# Substitutions in a minibinder against a Janthinobacterium ribonuclease family protein

The target is a ribonuclease family protein from Janthinobacterium.

Target sequence: MKAKRATLSLCLIAVSALFSSYSYAAKIPDCGKREPSKTLPTPQDSEYDAYRNAKTKAVAGGPGNTVFNNNEGRLPAAGKNEVYYEYYLGIGGDGGAGSHRAVLLVQTSGKRKLVQRYYTQDHYASFCSLKN

Starting minibinder sequence: GLTPDEKDILETTREILEEERQRVQQQGTQPQQEQRQLRGLGGEQRRRAEQQNRENREFIRFLRKLLRRLEEEERQQQ

Modelled complex:
Amino acid sequence: MKAKRATLSLCLIAVSALFSSYSYAAKIPDCGKREPSKTLPTPQDSEYDAYRNAKTKAVAGGPGNTVFNNNEGRLPAAGKNEVYYEYYLGIGGDGGAGSHRAVLLVQTSGKRKLVQRYYTQDHYASFCSLKN
Amino acid sequence: GLTPDEKDILETTREILEEERQRVQQQGTQPQQEQRQLRGLGGEQRRRAEQQNRENREFIRFLRKLLRRLEEEERQQQ
Repeated sequence: MKAKRATLSLCLIAVSALFSSYSYAAKIPDCGKREPSKTLPTPQDSEYDAYRNAKTKAVAGGPGNTVFNNNEGRLPAAGKNEVYYEYYLGIGGDGGAGSHRAVLLVQTSGKRKLVQRYYTQDHYASFCSLKN
Repeated sequence: GLTPDEKDILETTREILEEERQRVQQQGTQPQQEQRQLRGLGGEQRRRAEQQNRENREFIRFLRKLLRRLEEEERQQQ
């Protein structure tokens, strides 16, 4: 009886701790010098140009914005009326999709507002924050 | 009036469209540029590049519409 109740309590505590662990993300560091490149790494656009275009798409809304679900929880959870969008920042050196992305947090209630700007060079494995 | 983000977007939109105009002048039309890009690509890499090129053309059209909208909104303030 007590062992069953203690087991259930430990399971609930463990589940809560696991959700807290998954909910608690480390602070996202500033990108510093790891920002989208202004050099033309693609046939058409630099990473910086692709990032500039992404900010325009995110704030303007409409088609061309792809939701990023943040399923691995590496970024802070989106708040109420907030959505993450993801964008490719060019074609890789071999003509493939590459591993560089922008992930932009947008507040969608009222006039759309760009809340946060994140950058990854390793296909969403880690992120840094870009300045405004 | 325009929010700070909208002002930034207006300026960025103008820059992008001017850069596109200059690129067409210097490097040829968009289809010509795309044809050069696609040379040497095959299979899946080519399909991804073609999709990106379609999306880029749609984006330029969208920016022209966005520019008109934002400039109208800017004019209507005080």

All structures and binding effects described here are computed predictions, and none has been measured.

## Helix 1 and the N-terminal loop

The first candidate carries Glu15→Tyr in binder helix 1, where the glutamate forms a salt bridge with target Arg52. The substitution is predicted to destabilize the complex, so the starting design remains the baseline. No reliable binding pose emerges. A bulky aromatic ring may fit poorly at this polar position.

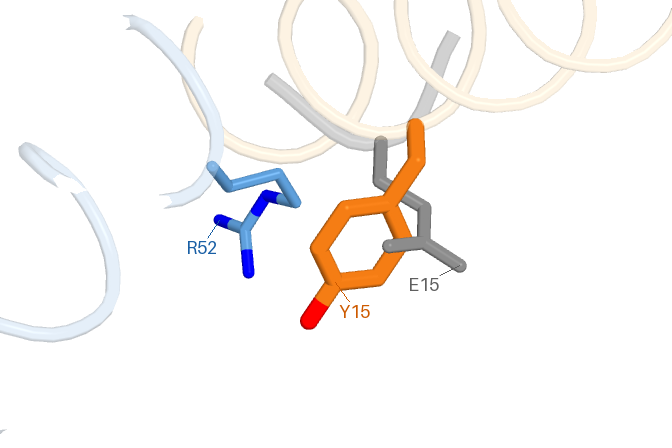
Glu15→Tyr beside target Arg52, with the old side chain in gray, the new one in orange and the target in blue. Only one of the repeated predictions is pictured each time, with dashes for its possible hydrogen bonds; the discussion ignores those that don't recur across predictions.

Next come Thr3→Tyr in the binder's N-terminal loop and Gln37→Ser in helix 2. The old residues only graze target Lys111 and Gln44, respectively. The pair is predicted to be damaging. The binder's placement becomes uncertain, and such faint original contacts do not explain why.

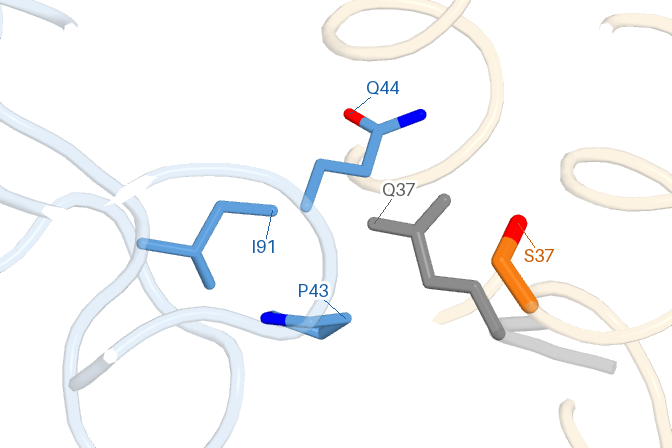
Gln37→Ser, laid onto the baseline pose, near target Pro43, Gln44 and Ile91.

Glu6→Ile replaces a helix 1 residue that lies against target Lys111 and pairs with its charge. This candidate is predicted to destabilize the complex and cannot be placed with confidence. Isoleucine could meet the lysine's hydrocarbon stem but offers nothing to its charged tip, which may account for the loss.

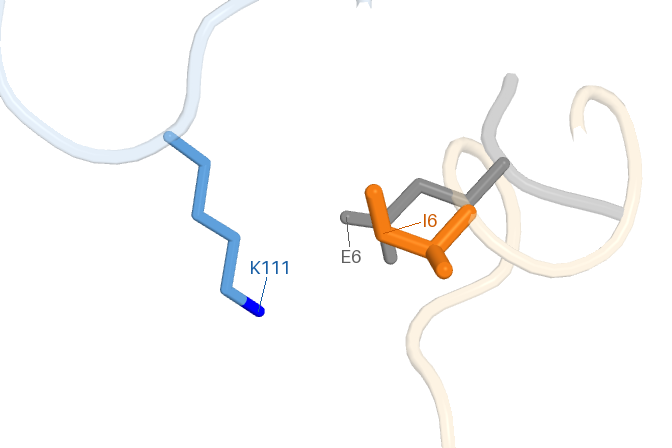
Glu6→Ile next to target Lys111.

Asp8→Glu and Glu18→Arg alter two helix 1 residues that have no consistent contact with the target. Together they are predicted to stabilize the complex greatly, and both enter the baseline. Binder Glu8 now forms a salt bridge with target Lys55, while Arg18 finds no regular partner. Glutamate's extra methylene plausibly helps it reach the lysine, although the contributions of the two substitutions are not separated.

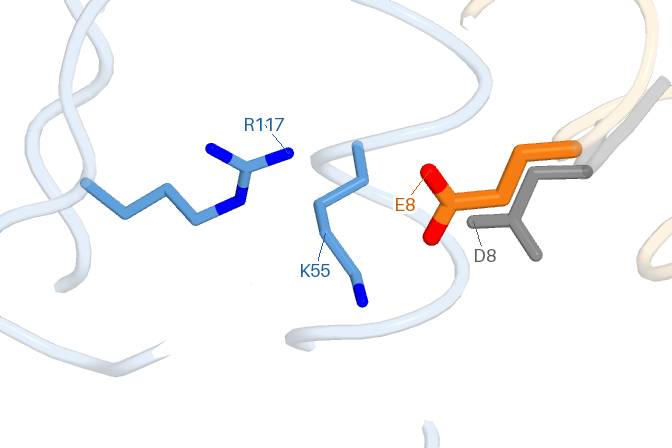
Asp8→Glu with target Lys55 and Arg117.

## Helix 3 and the nonpolar patch

The next candidate combines Asn56→Tyr and Arg69→Glu in helix 3, whose original side chains brush target Gln44 and Ala60, respectively. It is predicted to be severely damaging, and no dependable pose is found. Either the added bulk or the charge reversal could be responsible.

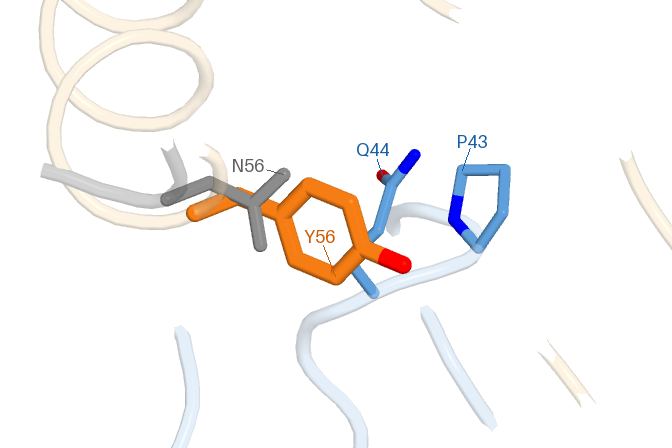
Asn56→Tyr near target Pro43 and Gln44.

Glu11→Gln in helix 1 is paired with Phe59→Tyr in helix 3. Glu11 has no lasting target contact, whereas Phe59 rests against target Asn53 and Lys57. The combination is predicted to destabilize the complex and is set aside. The tyrosine keeps both contacts and adds a hydrogen bond to Asn53, while binder Gln11 stays unengaged, so the contacts do not explain the result.

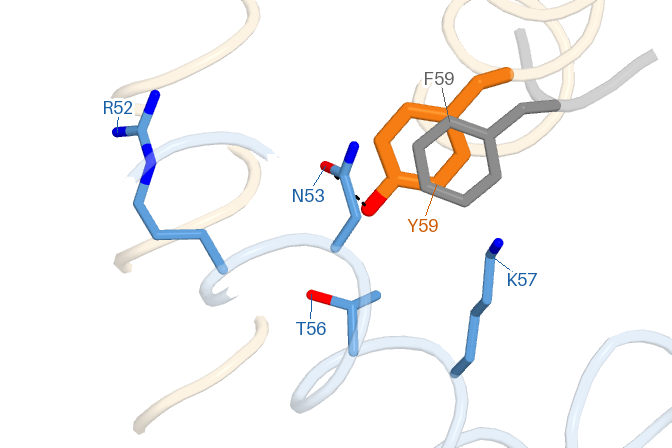
Phe59→Tyr among target Arg52, Asn53, Thr56 and Lys57.

Near the end of helix 3, Arg69→Met changes a residue that skims target Ala60, and Glu73→Asp shortens one that forms a salt bridge with target Lys111. A large destabilization is predicted, with no trustworthy pose. Aspartate may be too short to hold the lysine, or binder position 69 may need its arginine, which has now been removed in two unfavorable candidates.

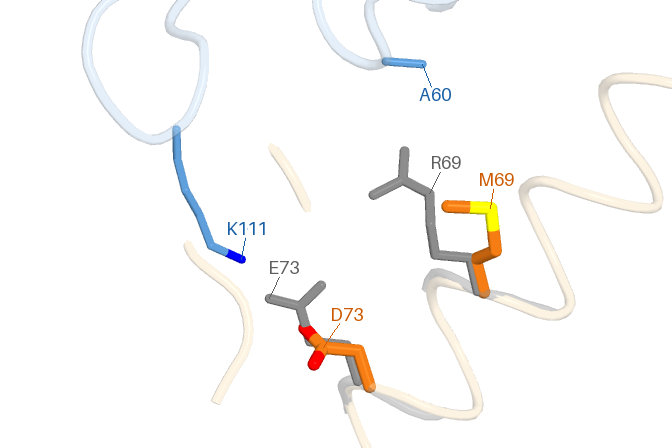
Glu73→Asp and Arg69→Met, laid onto the baseline pose, with target Ala60 and Lys111.

Ile9→Trp enlarges a helix 1 side chain nestled against target Thr56, Val59 and Ala60. With it comes Arg48→Lys in helix 3, where the arginine touches target Gly95 and hydrogen-bonds to its backbone. These substitutions are predicted to be highly damaging, and the binding geometry is unresolved. Tryptophan is plausibly too large for this patch, though a disturbed backbone hydrogen bond could also contribute.

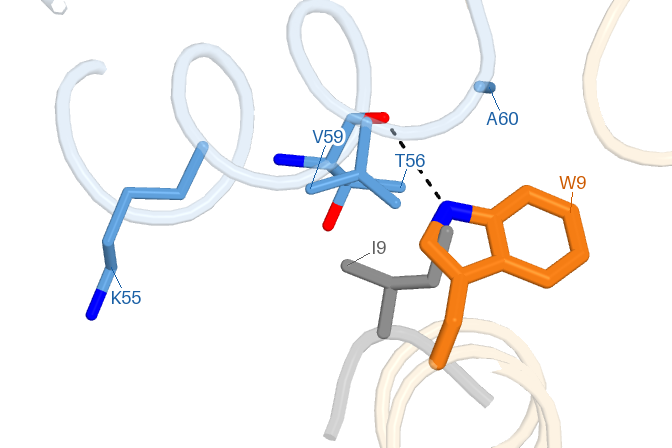
Ile9→Trp against target Lys55, Thr56, Val59 and Ala60.

## Along the length of helix 1

In the candidate with Thr13→His and Arg23→Phe, the old threonine makes only glancing contact with target Thr56, and the old arginine has no steady partner. The pair is predicted to destabilize the complex sharply. Without a credible pose the cause is unclear, but the histidine ring may crowd the target helix.

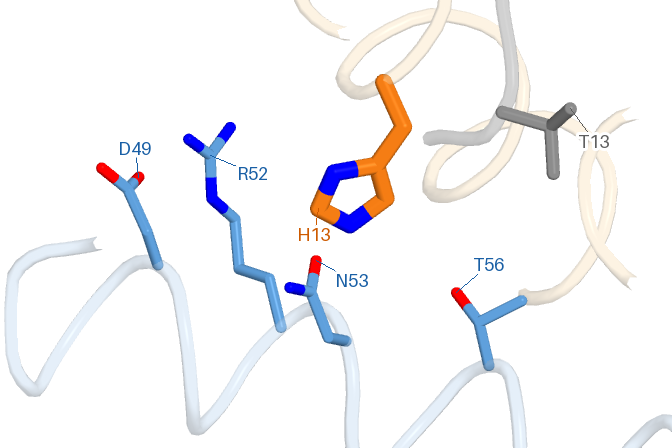
Thr13→His near target Asp49, Arg52, Asn53 and Thr56.

Thr13→Leu changes the same residue beside target Thr56, this time with Gly1→Trp at the binder's N-terminus, where the glycine backbone hydrogen-bonds to target Lys111. This too is predicted to be very damaging, and the binder has no well-defined placement. Both replacements for Thr13 are larger than threonine, which suggests limited room, but neither is tested alone.

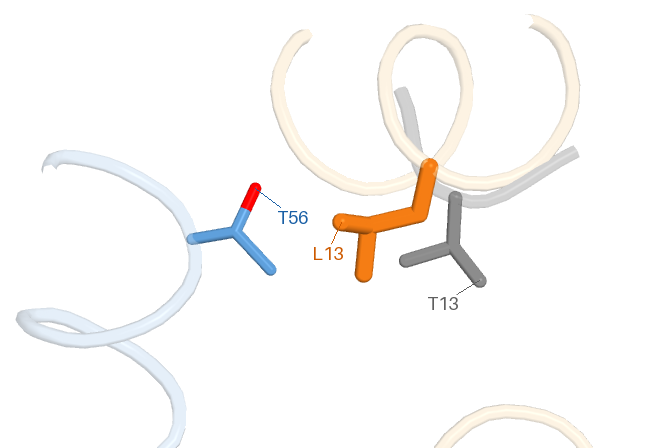
Thr13→Leu, laid onto the baseline pose, beside target Thr56.

Glu8→Asp shortens the acid that pairs with target Lys55, while Arg23→Gln changes a binder residue with no regular target contact. The candidate is predicted to be tolerated, with essentially no change, and the baseline stays as it is. Binder Asp8 bridges to both target Arg52 and Lys55, and Gln23 remains free.

The pose also shifts. Binder Asp5 gains salt bridges with target Lys55 and Arg117 while leaving Val59, binder Ile9 meets Lys55, and binder Gly1 and Thr3 release target Lys111. Either acid therefore seems workable at position 8, so side-chain length alone may not explain the earlier gain.

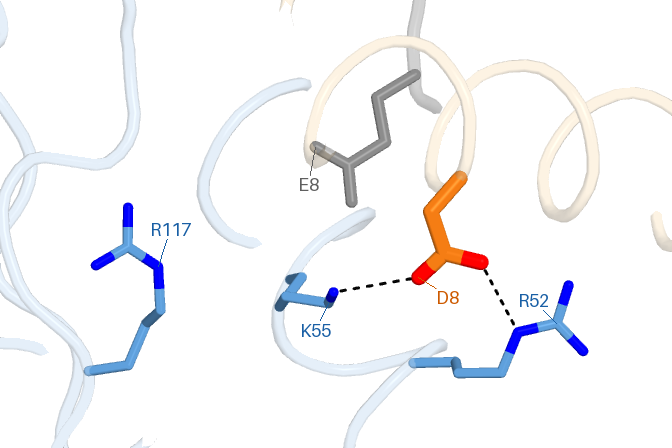
Glu8→Asp with target Arg52, Lys55 and Arg117.

Glu8→Asp appears again, now alongside Glu19→His. In the baseline, these glutamates form salt bridges with target Lys55 and Arg52, respectively. The prediction is a strongly destabilized complex with no reliable arrangement. Since Asp8 is tolerated in the previous candidate, His19 is the likelier cause, perhaps because a mostly neutral ring cannot replace an acid beside the arginine.

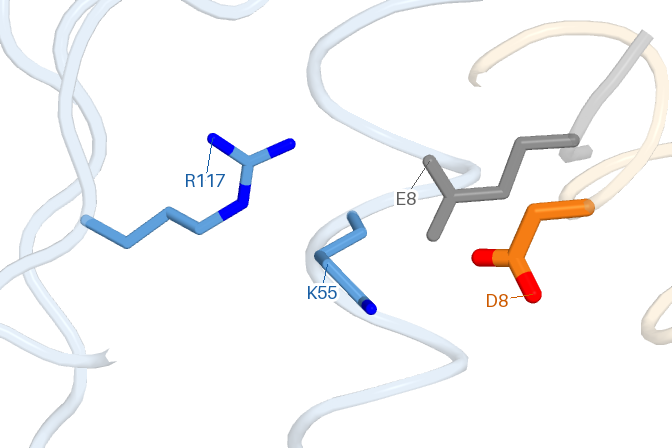
Glu8→Asp near target Lys55 and Arg117.

## The middle of helix 3

Glu58→Gln removes a charge from a binder residue with no persistent target contact, and Phe62→Glu puts one where a ring lightly touches target Ala60. The pair is predicted to be advantageous and joins the baseline. Gln58 now lies against target Pro63, and Glu62 sits more closely on Ala60.

The binder moves as well: its Asp5 leaves target Val59 and bridges to Lys55 and Arg117, its Glu8 hydrogen-bonds to target Tyr48, and its Gly1 and Thr3 lose target Lys111. Much of this also occurs in the tolerated Asp8 candidate, so the gain may owe more to the closer seating of helix 3 or the bond to Tyr48. Neither substitution can be credited alone.

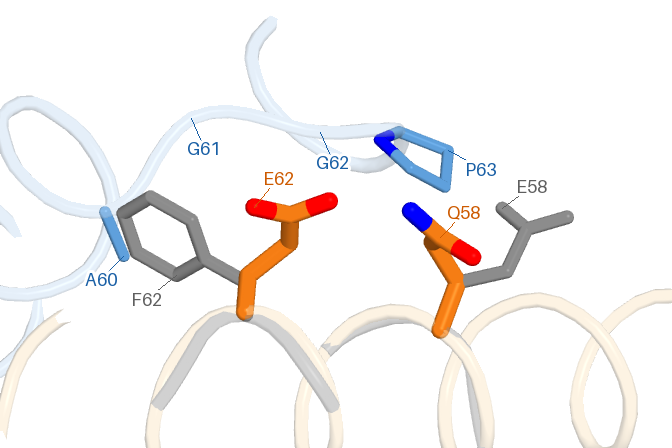
Phe62→Glu and Glu58→Gln, with the old binder laid onto the new pose, beside target Ala60, Gly61, Gly62 and Pro63.

Leu66→Arg replaces a binder side chain that covers target Val59 and Ala60. On its own, it is predicted to be severely damaging, leaving no convincing pose. The likely reason is that a long, charged side chain is costly to bury against small nonpolar residues that offer it no compensating charge.

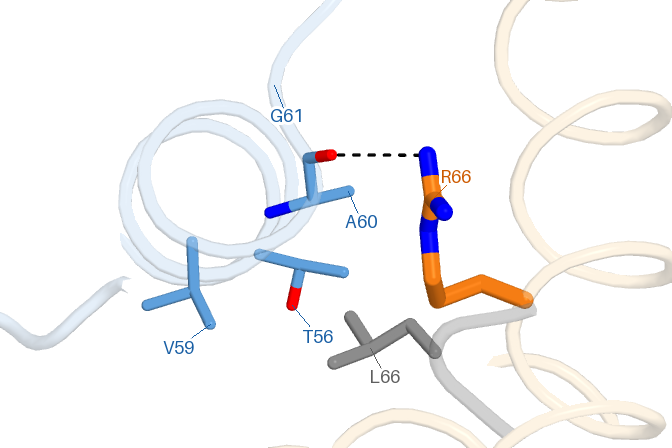
Leu66→Arg facing target Thr56, Val59, Ala60 and Gly61.

Phe59→Tyr is now tried alone, on a baseline where the phenylalanine leans on target Lys57. The substitution is predicted to stabilize the complex and is carried forward. Tyrosine keeps the same contact, so no new interaction explains the gain, though its hydroxyl may suit the polar surroundings. The earlier loss with this substitution could reflect the accompanying Glu11→Gln, or the different neighbors and pose of that baseline.

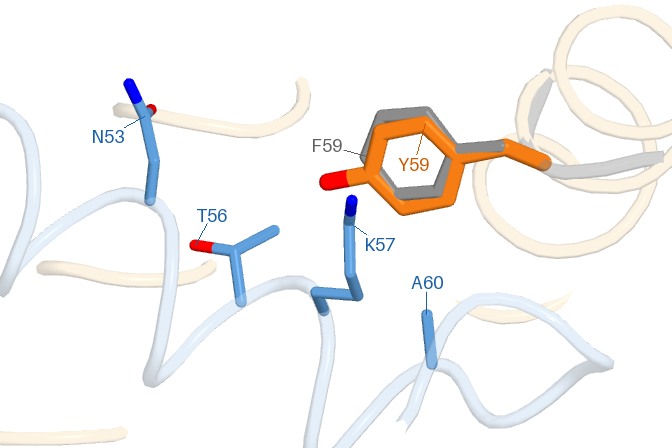
Phe59→Tyr with target Asn53, Thr56, Lys57 and Ala60.

## The charged surface around target Arg52 and Lys55

One candidate joins Glu8→Leu with Leu66→Met. Binder Glu8 hydrogen-bonds to target Tyr48, lies along Arg52 and pairs with Lys55, while binder Leu66 contacts target Val59 and Ala60. The combination is predicted to destabilize the complex greatly. Leu8 retains only the Arg52 contact, Met66 keeps both nonpolar contacts, and binder Arg69 loses a hydrogen bond to the backbone of target Arg112. Removing the acid's polar interactions is the likeliest cause, though methionine may also unsettle helix 3.

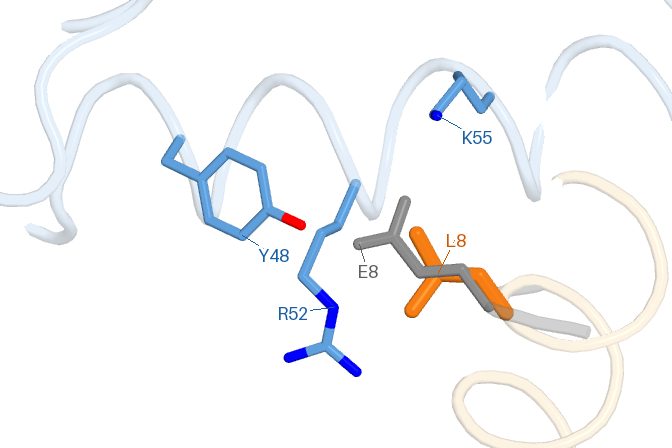
Glu8→Leu among target Tyr48, Arg52 and Lys55.

Glu8→Phe puts a ring in place of the same acid at target Tyr48, Arg52 and Lys55, and Glu73→Asp shortens the salt-bridge partner of target Lys111. This candidate is predicted to be highly damaging, and its orientation on the target is uncertain. Phenylalanine cannot reproduce the acid's polar bonds, but Asp73 also appears in an earlier large loss, so either substitution may be responsible.

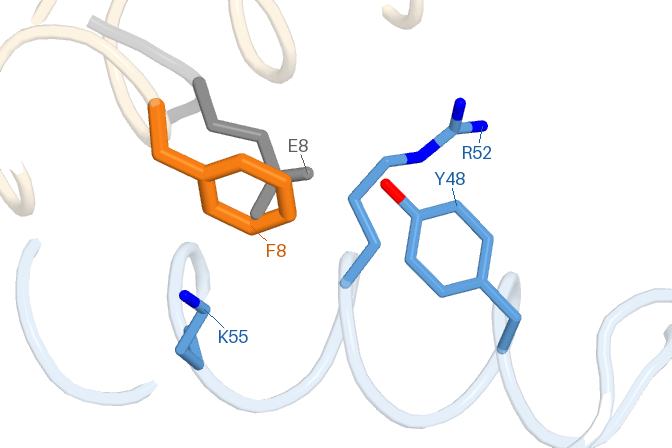
Glu8→Phe among target Tyr48, Arg52 and Lys55.

Pro4→Asn and Glu15→Gln both lie in helix 1, where the proline rests on target Asn132 and the glutamate pairs with target Arg52. They are predicted to be tolerated, with no clear gain or loss, and are not adopted. Asn4 only brushes Asn132 and Gln15 has no stable partner, but binder Asp5 gains a backbone hydrogen bond to Asn132 and binder Thr12 settles against Arg52. These contacts may compensate. The salt bridge at position 15 appears dispensable here, which fits the idea that tyrosine's bulk is the problem in the first candidate.

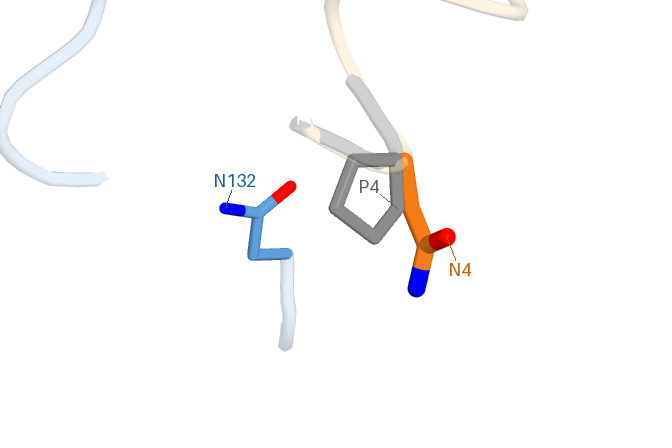
Pro4→Asn beside target Asn132.

## The whole interface

The best design overall carries Asp8→Glu, Glu18→Arg, Glu58→Gln, Phe59→Tyr and Phe62→Glu. It is predicted to form a far more stable complex than the starting design, and its interface is modelled with confidence.

Final sequence: GLTPDEKEILETTREILREERQRVQQQGTQPQQEQRQLRGLGGEQRRRAEQQNRENRQYIRELRKLLRRLEEEERQQQ

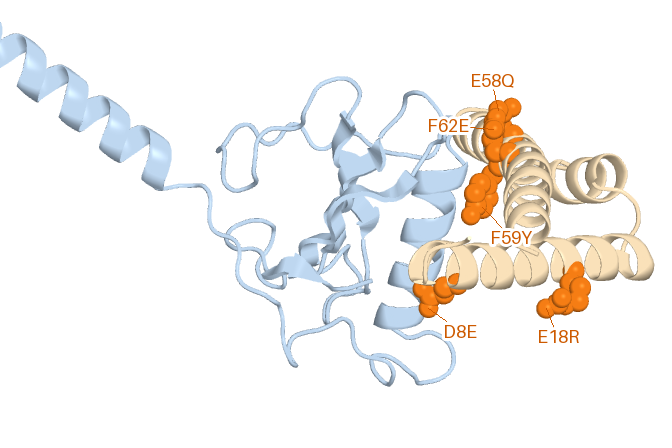
The whole final complex, with the target in pale blue, the binder in pale orange and side chains that differ from the start as orange spheres.

The predictions favor a binder that meets the target's basic residues with acids. In helix 1, Asp5 pairs with target Lys55 and Arg117, while Glu8 engages target Tyr48, Arg52 and Lys55. Position 8 appears to need an acid, with aspartate also workable. Binder Thr12 and Glu15 add polar contacts to Arg52, although glutamine can be tolerated at 15. At the end of helix 3, Glu73 pairs with target Lys111 and Arg69 bonds to the backbone of target Arg112.

Among these polar contacts, the predictions favor medium-sized aliphatic side chains: Ile9 on target Lys55, Thr56 and Val59, and Leu66 on target Val59 and Ala60. Nearby, they favor binder Gln58 and Glu62 together, against target Pro63 and Ala60, and in that setting binder Tyr59 against target Lys57.

The clearest things to avoid, each tested alone, are arginine at binder position 66, isoleucine at 6 and tyrosine at 15. Paired substitutions argue less directly against nonpolar residues at 8, extra bulk at 9 or 13, histidine at 19, loss of Arg69 and a shorter acid at 73.